Target, a HEAT repeat-containing protein from Bacillaceae: MKYEEIENNNNDYFIEQINSKDKENVVKGLLGLALYGSGFEFIQDTLVKFSKNEDENIRGIAILGFGHIARLYGKIDKDVVIPIVQNGLKKTKAKLLKDNQPQP

Starting binder, a nanobody (VHH): QVQLVESGGALVQPGGSLRLSCAASGFIFSISGMRWYRQAPGKEREWVAYITSGDGTTSYEDSVKGRFTISRDDARNTVYLQMNSLKPEDTAVYYCAKLNDGYPPQLSFSWGQGTQVTVSS

Backbone model:
Amino acid sequence: MKYEEIENNNNDYFIEQINSKDKENVVKGLLGLALYGSGFEFIQDTLVKFSKNEDENIRGIAILGFGHIARLYGKIDKDVVIPIVQNGLKKTKAKLLKDNQPQP
Amino acid sequence: QVQLVESGGALVQPGGSLRLSCAASGFIFSISGMRWYRQAPGKEREWVAYITSGDGTTSYEDSVKGRFTISRDDARNTVYLQMNSLKPEDTAVYYCAKLNDGYPPQLSFSWGQGTQVTVSS
């Protein structure tokens, strides 16, 4: 409780953005949380949640966020995060192939 | 003092189902992500599934995706692993785990004693 309350004070602005109906605010909030938020597991769990979002830009920022927290905290749960990143790359590659057709 | 106690392991036939439970105590369960790992004889312990705190977002290792379901009950401090369509390759000791709050920043997990799952004809 005390630990969580302290983190919520630092995180509240970003969490409010993340809960917005405006996708641009969600993206800003996720990036802000990854760069400036507190609480490693809370931030990692939030990024995990949004890495499964329907919106390509929200998924992309969540995946970028894993890189930010790995750099800033010096750790990441690789067992959980690596499959998420690999699946995201597969979805991006499949979309590019579908949208752009094979190049001559 | 963190305690994790797995139960529900059994001998089952291929194609069968089994539900594992992990009773947790000694930490604030509702704010902790929970994991299942498994270790087959002569192999390294491998991650199986993860469930976040809060809304319970789940992630799975590719070989179990679609067959295994991790869930949690915060009121009972318990995490579950529902295992369907079991294969001989799923034979292992199954462990639940939680990430320790840490200094220094390296990952450290608390583990249970494990529960044996055996899938054989």
């Amino acid at each position: 409780m005390k630990y969580e309350e302290i983190e919520n004070n630092n995180n509240d602005y970003f969490i409010e953005q993340i809960n917005s109906k405006d996708k641009e605010n969600v993206v800003k909030g996720l990036l802000g949380l990854a760069l400036y938020g507190s609480g490693f597991e809370f931030i990692q769990d939030t990024l995990v949640k949004f890495s499964k979002n329907e919106d390509e830009n929200i998924r992309g920022i969540a995946i970028l966020g894993f890189g930010h927290i790995a750099r800033l905290y010096g750790k990441i749960d690789k067992d959980v995060v690596i499959p998420i990143v690999q699946n995201g790359l597969k979805k991006t590659k499949a979309k590019l192939l579908k949208d752009n057709q094979p190049q001559p | 003092q963190v305690q994790l106690v797995e139960s529900g392991g059994a001998l089952v036939q291929p194609g069968g189902s089994l539900r594992l439970s992990c009773a947790a105590s000694g930490f604030i369960f509702s704010i902790s992500g929970m994991r299942w790992y498994r270790q087959a004889p002569g192999k390294e312990r491998e991650w199986v599934a993860y469930i976040t705190s809060g809304d319970g977002t789940t992630s799975y290792e590719d070989s179990v995706k679609g067959r295994f379901t991790i869930s949690r009950d915060d009121a009972r401090n318990t995490v579950y692993l529902q295992m369907n369509s079991l294969k001989p390759e799923d034979t292992a000791v199954y462990y639940c785990a939680k990430l320790n709050d840490g200094y220094p920043p390296q990952l450290s997990f608390s583990w249970g004693q494990g529960t044996q799952v055996t899938v054989s004809s």

The site comprised a helical stretch of the target from Phe40 to Lys52 and a region of helix and loop from Tyr73 to Ile84, both mixing charged and hydrophobic side chains. The binder's CDR2 lay against target Asp45, Val48, Lys49 and Lys52, while its framework residues Tyr37 and Trp47 covered target Asp79 and Val80. CDR1 and CDR3 each reached both parts of the site.

Residues are numbered sequentially along each chain, not by an antibody scheme. All structures were computed, and every effect on binding was predicted from them rather than measured. Each step altered the running best, initially the starting binder, and was compared with it.

The first step combined p.Ser59Leu and p.Leu107Gln. Ser59 in CDR2 had grazed target Val48, Lys52, Val80 and Ile84, while Leu107 in CDR3 had rested against target Lys75, Ile76 and Asp77. Predicted binding was weaker. The variant could not be placed reliably, though a polar amide may have been a poor substitute for leucine's hydrocarbon surface.

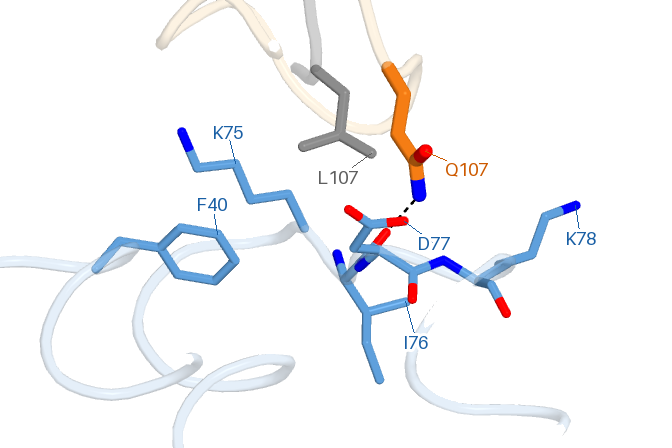
The replacement p.Leu107Gln, with the old side chain in gray, the new one in orange, and target Phe40 and Lys75 to Lys78 in blue. Dashes in these pictures mark polar contacts in a single prediction; a bond that most other predictions lack is treated as absent in the text.

Next, p.Ile28Met accompanied p.Leu107Tyr. Ile28 in CDR1 had no lasting contact, whereas Leu107 had lain along the target's Lys75 to Asp77 loop. The predicted effect was negative. No dependable binding geometry emerged, so crowding by the larger ring remained only a possible cause.

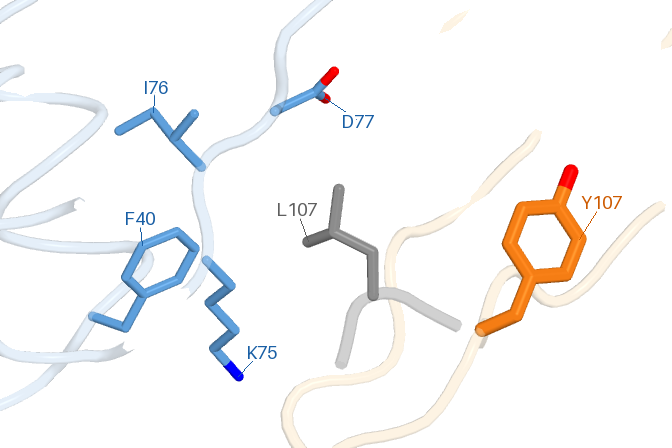
The replacement p.Leu107Tyr, overlaid on the earlier pose, near target Phe40, Lys75, Ile76 and Asp77.

The replacements p.Ser32Met and p.Thr52Val altered a CDR1 serine that had brushed target Glu41 and a CDR2 threonine that had pressed against target Asp45 and Val48. Predicted affinity fell. The new contacts were uncertain, but both replacements removed a hydroxyl near a carboxylate, which may have suited this acidic patch poorly.

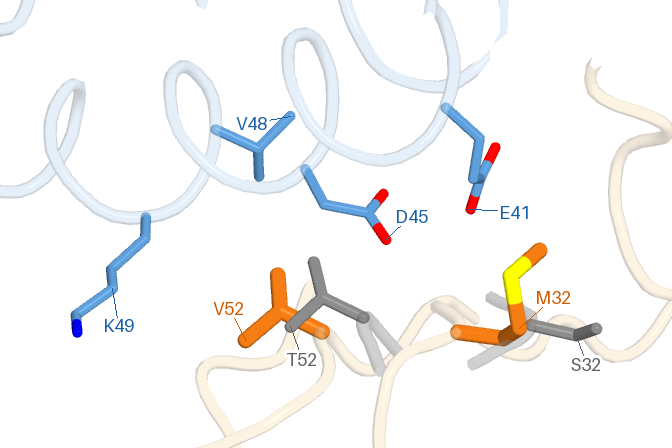
The replacements p.Thr52Val and p.Ser32Met with target Glu41, Asp45, Val48 and Lys49.

On its own, p.Phe109Tyr added a hydroxyl to a CDR3 ring that had only just reached target Asp77. It was predicted to be harmful. The model gave no trustworthy arrangement of the complex, and the faint original contact did not explain the loss.

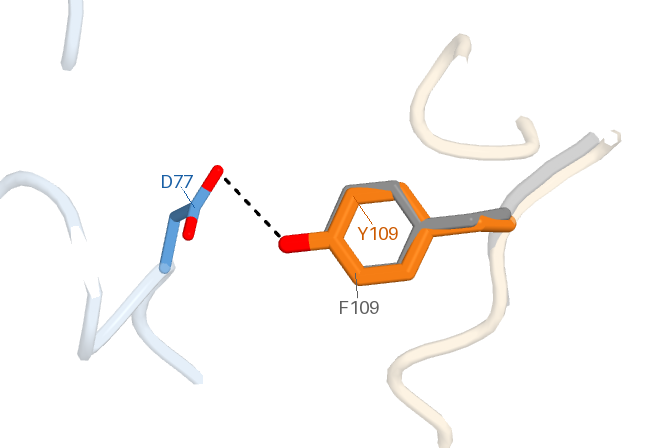
The replacement p.Phe109Tyr beside target Asp77.

Another single replacement, p.Gly54Ile, put a side chain on a CDR2 position that had made no consistent contact. Predicted affinity rose, and the variant became the running best. Ile54 settled against target Phe42, Asp45, Thr46 and Lys49, while binder Thr52 lost its contact with target Val48. The branched hydrocarbon probably helped by covering helix surface that glycine had left exposed.

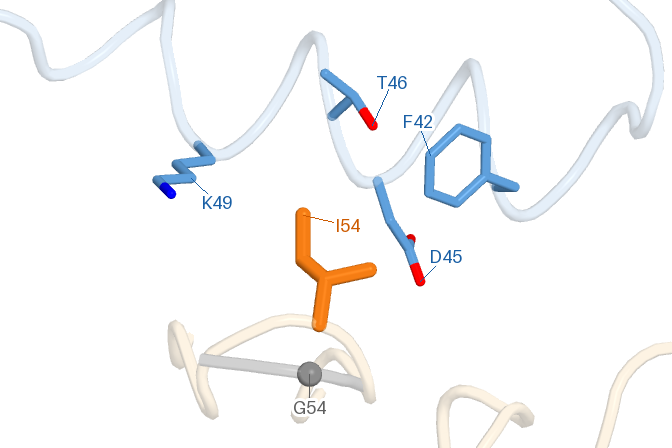
The replacement p.Gly54Ile with target Phe42, Asp45, Thr46 and Lys49.

With Ile54 in place, p.Ser59Tyr was paired with p.Pro105Val. Ser59 had lightly touched target Lys52 and Val80, and Pro105 in CDR3 had sat against target Gly74. Predicted binding was much weaker, and the binder's position was unresolved. Either the bulk of tyrosine or the loss of proline's backbone restraint could have been responsible.

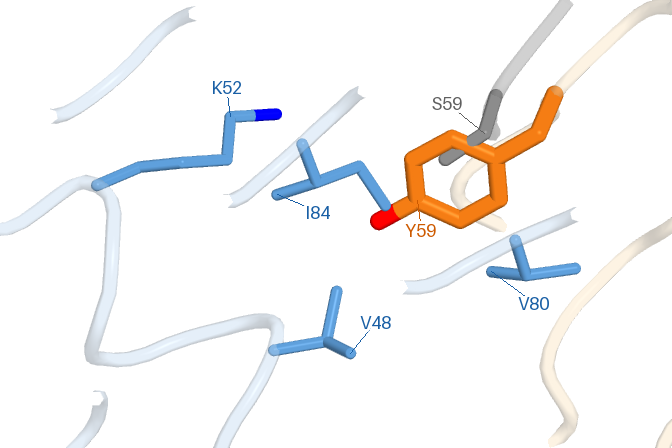
The replacement p.Ser59Tyr among target Val48, Lys52, Val80 and Ile84.

The following step made p.Ser53Gln and p.Ile54His in CDR2. Ser53 had skimmed target Asp45, next to the patch around target Phe42 covered by Ile54. The predicted effect was strongly negative. No reliable contacts could be assigned, but polar histidine may have failed to reproduce isoleucine's packing, and glutamine may have crowded the turn.

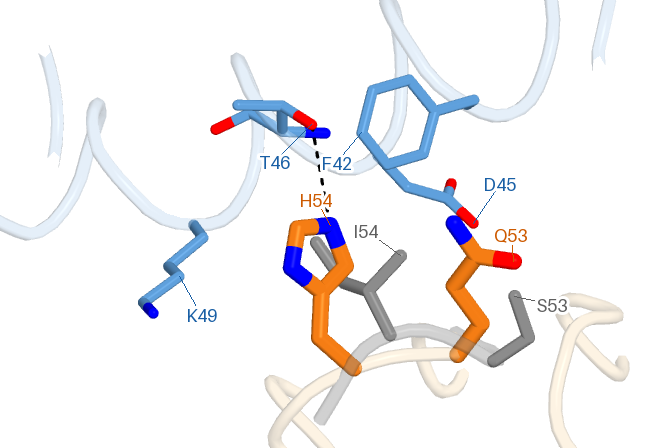
The replacements p.Ile54His and p.Ser53Gln with target Phe42, Asp45, Thr46 and Lys49.

In CDR3, p.Gly102Asp and p.Tyr103Pro came together. Gly102 had made marginal contact with target Lys75, and Tyr103 had no steady partner. Predicted binding was much stronger, and both replacements were carried forward. Asp102 formed a backbone hydrogen bond with target Lys75, which Pro103 touched lightly. Binder Gln106 gained a backbone hydrogen bond to the same lysine and binder Pro104 met target Tyr73, although Ile54 lost contact with target Lys49 and Leu107 with target Asp77. Removing a glycine and adding a proline both restrict a backbone, so the pair may have held CDR3 in a shape complementary to the target loop. Their separate contributions were unknown.

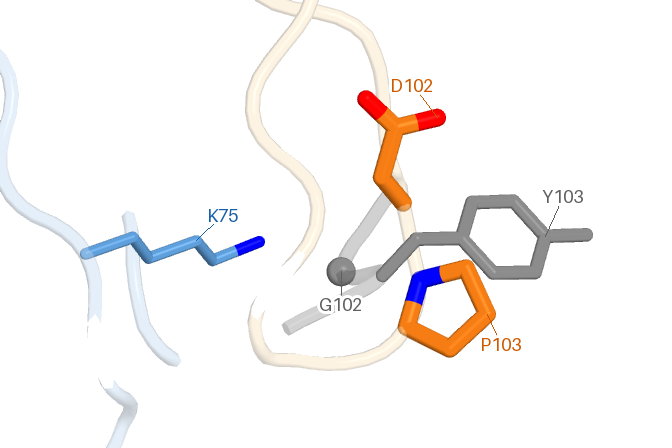
The replacements p.Gly102Asp and p.Tyr103Pro beside target Lys75.

This new running best received p.Thr57Gln and p.Phe109Lys. Thr57 in CDR2 had leaned on target Lys49 and Lys52, and Phe109 had grazed target Asp77. Predicted affinity fell sharply, even though Lys109 formed a salt bridge with that aspartate and binder Leu107 gained contacts with target Phe40 and Asp77. Gln57 retained only target Lys49, against which binder Asp55 no longer packed. Looser CDR2 packing, or loss of the ring at 109, may have outweighed the new charge pair.

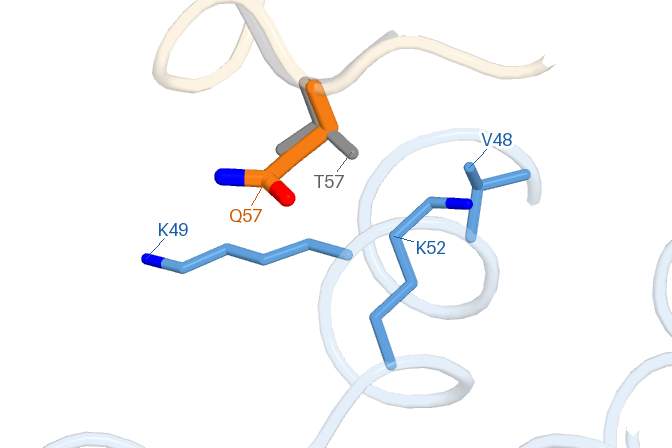
The replacement p.Thr57Gln with target Val48, Lys49 and Lys52.

Then came p.Ser53Pro and p.Leu107Trp, at a serine just touching target Asp45 and a leucine lying on target Lys75 and Ile76. The pair was predicted to be very harmful. Trp107 additionally reached target Phe40 and Asp77, and Pro53 kept the serine's light contact, but binder Ile54 came away from target Phe42, Asp45 and Thr46. Proline may have distorted CDR2, or tryptophan may have shifted the whole binder.

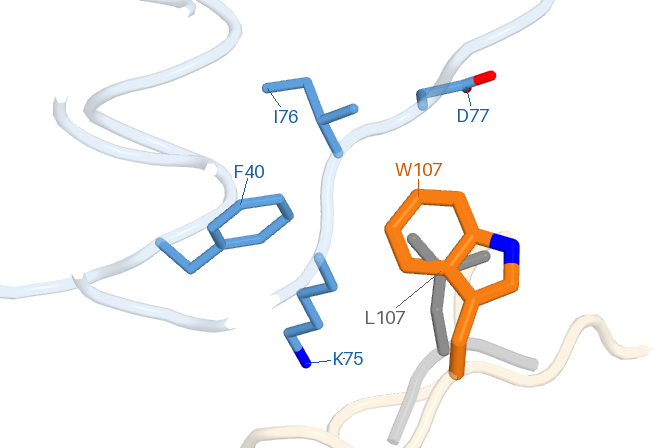
The replacement p.Leu107Trp with target Phe40, Lys75, Ile76 and Asp77.

The replacements p.Gln106Asp and p.Leu107Met changed CDR3 neighbours, the first linked to target Lys75 by a backbone hydrogen bond and the second resting on target Lys75 and Ile76. Predicted binding was weaker. Asp106 preserved the bond, and Met107 added target Phe40 and Asp77 to leucine's partners, so the contacts did not account for the decline.

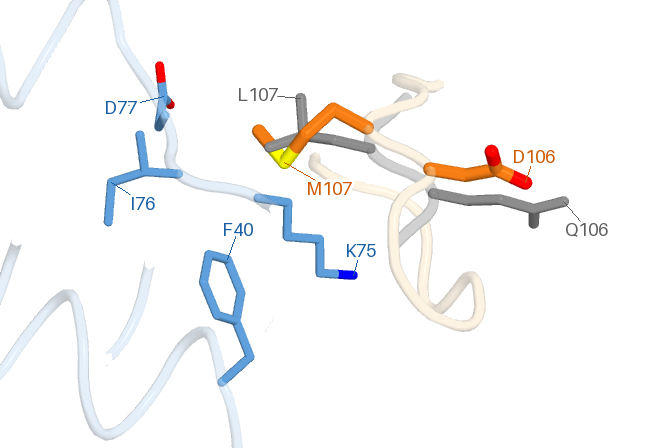
The replacements p.Leu107Met and p.Gln106Asp near target Phe40, Lys75, Ile76 and Asp77.

Another step joined p.Ser53Val to p.Leu99Asp. Ser53 had lain at the edge of target Asp45, and Leu99 in CDR3 had covered target Phe40 and Glu41. Predicted affinity fell steeply, with no well-defined complex. A carboxylate at 99 would be expected both to give up hydrophobic contact and to repel the glutamate, although valine may have contributed.

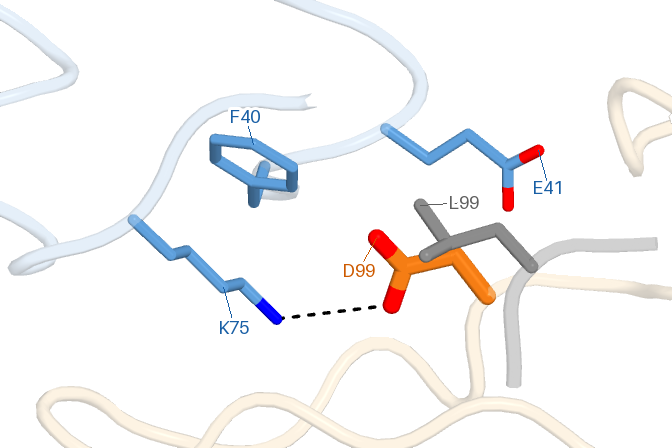
The replacement p.Leu99Asp with target Phe40, Glu41 and Lys75.

Charged residues were exchanged in p.Arg35Tyr and p.Asp102Thr. Arg35 in CDR1 had formed salt bridges with target Glu41 and Asp77, and Asp102 had made its backbone bond with target Lys75. The predicted effect was strongly negative. The new geometry was uncertain, but neutral tyrosine could not supply arginine's charge, and threonine may also have disturbed CDR3.

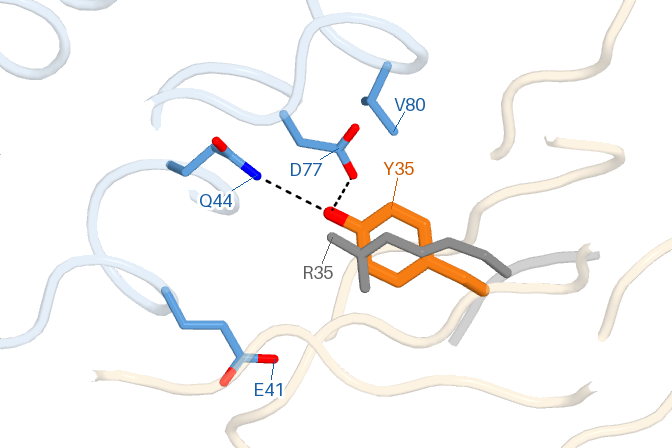
The replacement p.Arg35Tyr among target Glu41, Gln44, Asp77 and Val80.

The pair p.Gly33His and p.Ile54Tyr introduced rings into CDR1 and CDR2. Gly33 had made a backbone hydrogen bond to target Glu41, and Ile54 had covered target Phe42, Asp45 and Thr46. Predicted binding was far weaker. The variant had no convincing placement, perhaps because one or both rings were too large to lie against the helix.

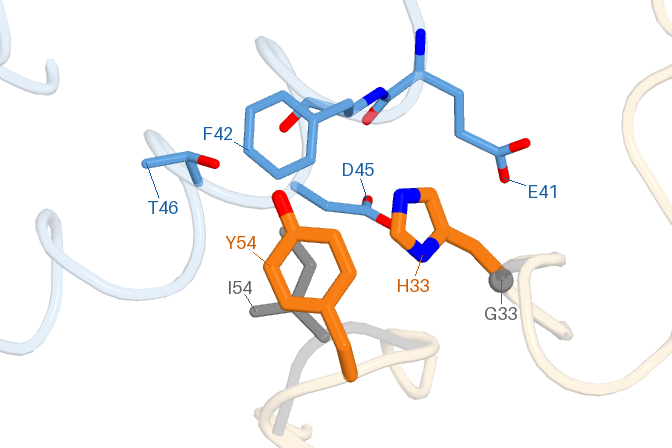
The replacements p.Ile54Tyr and p.Gly33His, overlaid on the earlier pose, with target Glu41, Phe42, Asp45 and Thr46.

Next, p.Ser30Gln was combined with p.Leu99Asp. Ser30 in CDR1 had no regular partner, whereas Leu99 had adjoined target Phe40 and Glu41. The combination was predicted to be very harmful, and its contacts could not be established. A large loss with each of two different companions implicated Asp99, though it was never tested alone.

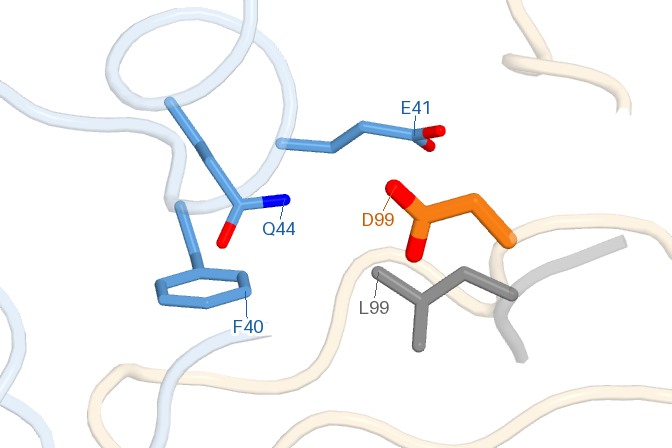
The replacement p.Leu99Asp, superposed on the earlier pose, near target Phe40, Glu41 and Gln44.

Made alone, p.Arg35Ser shortened the side chain that had bridged target Glu41 and Asp77. Predicted affinity fell greatly. Although the bound arrangement was unclear, this step isolated the arginine's importance, which probably lay in placing a long, positively charged side chain near the target's acids.

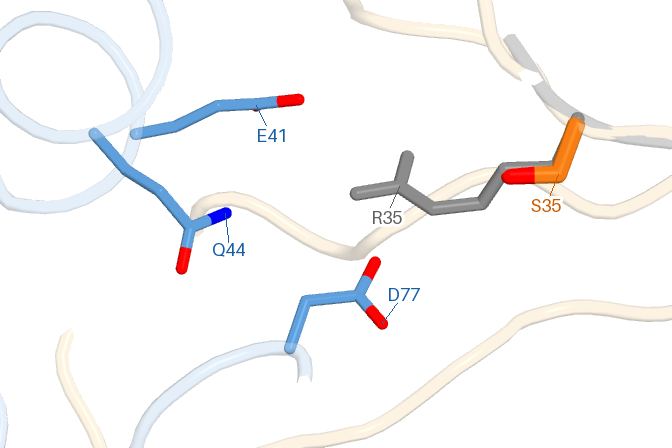
The replacement p.Arg35Ser, overlaid on the earlier pose, with target Glu41, Gln44 and Asp77.

Within CDR1, p.Ile28Val accompanied p.Ser32Lys. Ile28 had no persistent contact, and Ser32 had brushed target Glu41. The pair was predicted to be harmless but brought no clear gain, and it was not kept. Val28 remained unengaged, while Lys32 formed a salt bridge with target Glu41. Binder Asp101 also came close to that glutamate, so repulsion may have cancelled the attraction.

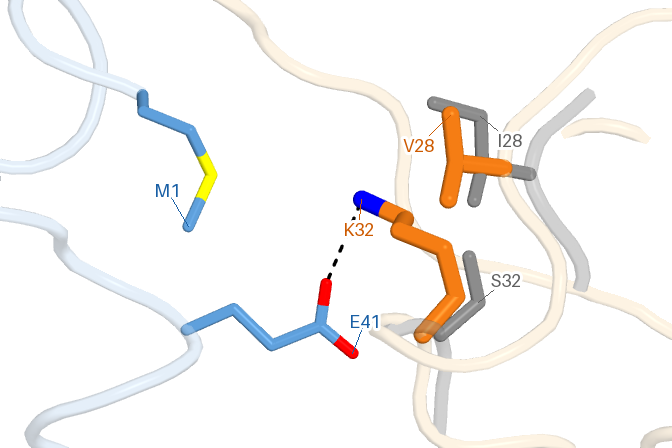
The replacements p.Ser32Lys and p.Ile28Val with target Met1 and Glu41.

The same loop received p.Ile28Thr and p.Gly33Ser, at the unengaged isoleucine and the glycine whose backbone had bonded to target Glu41. The predicted effect was positive, and both were kept. Ser33 preserved the backbone bond and added hydrogen bonds to target Glu41 and Asp45, while Thr28 found no steady partner. Binder Tyr50 shifted its packing from target Asp45 to Val48, Leu107 gained target Phe40, and Arg35 lost its salt bridge with target Glu41. A small hydroxyl donor between carboxylates was a plausible source of the gain, but a contribution from Thr28 could not be excluded.

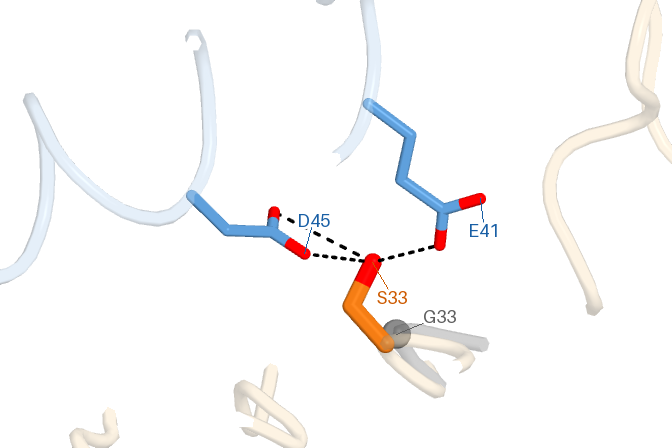
The replacement p.Gly33Ser with target Glu41 and Asp45.

That variant was the best overall, carrying p.Ile28Thr, p.Gly33Ser, p.Gly54Ile, p.Gly102Asp and p.Tyr103Pro. Its interface was modelled with confidence, and its predicted binding was much stronger than that of the starting binder.

Final sequence: QVQLVESGGALVQPGGSLRLSCAASGFTFSISSMRWYRQAPGKEREWVAYITSIDGTTSYEDSVKGRFTISRDDARNTVYLQMNSLKPEDTAVYYCAKLNDDPPPQLSFSWGQGTQVTVSS

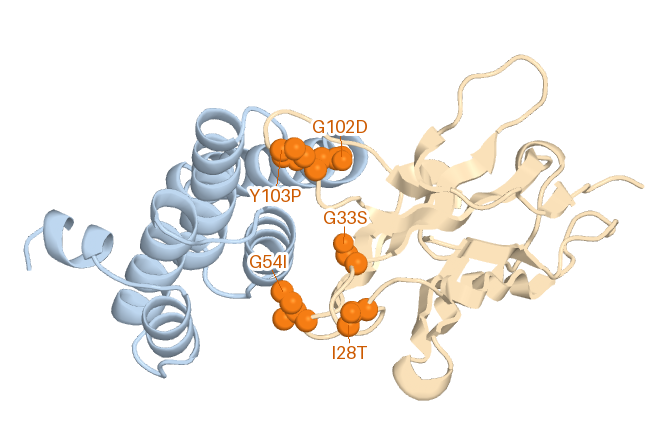
The whole final complex, with the target in pale blue, the binder in pale orange, and side chains differing from the start as orange spheres.

Against the target's Phe40 to Lys52 stretch, the predictions favored a binder with a small hydrogen-bonding residue at 33 and aliphatic side chains at 54 and 99. Against the target's Tyr73 to Asp77 segment, they favored a CDR3 containing Asp102 and Pro103 together, with backbone bonds to target Lys75 and leucine at 107, along with the positive charge of Arg35 facing target Asp77. Binder Thr52 and Thr57 also lay in the interface, as did Tyr37, Trp47, Tyr50 and Asp55, a group that was never varied.

The predictions disfavored removing Arg35 or placing tyrosine at binder position 109. Less certainly, because the replacements came in pairs, they argued against an acid at 99, aromatic rings at 54, and departures from Ser53, Ser59 or Leu107. Extra contacts and new salt bridges were not enough in themselves: predicted affinity rose when additions left the packing of Ile54 and the rest of the interface largely intact.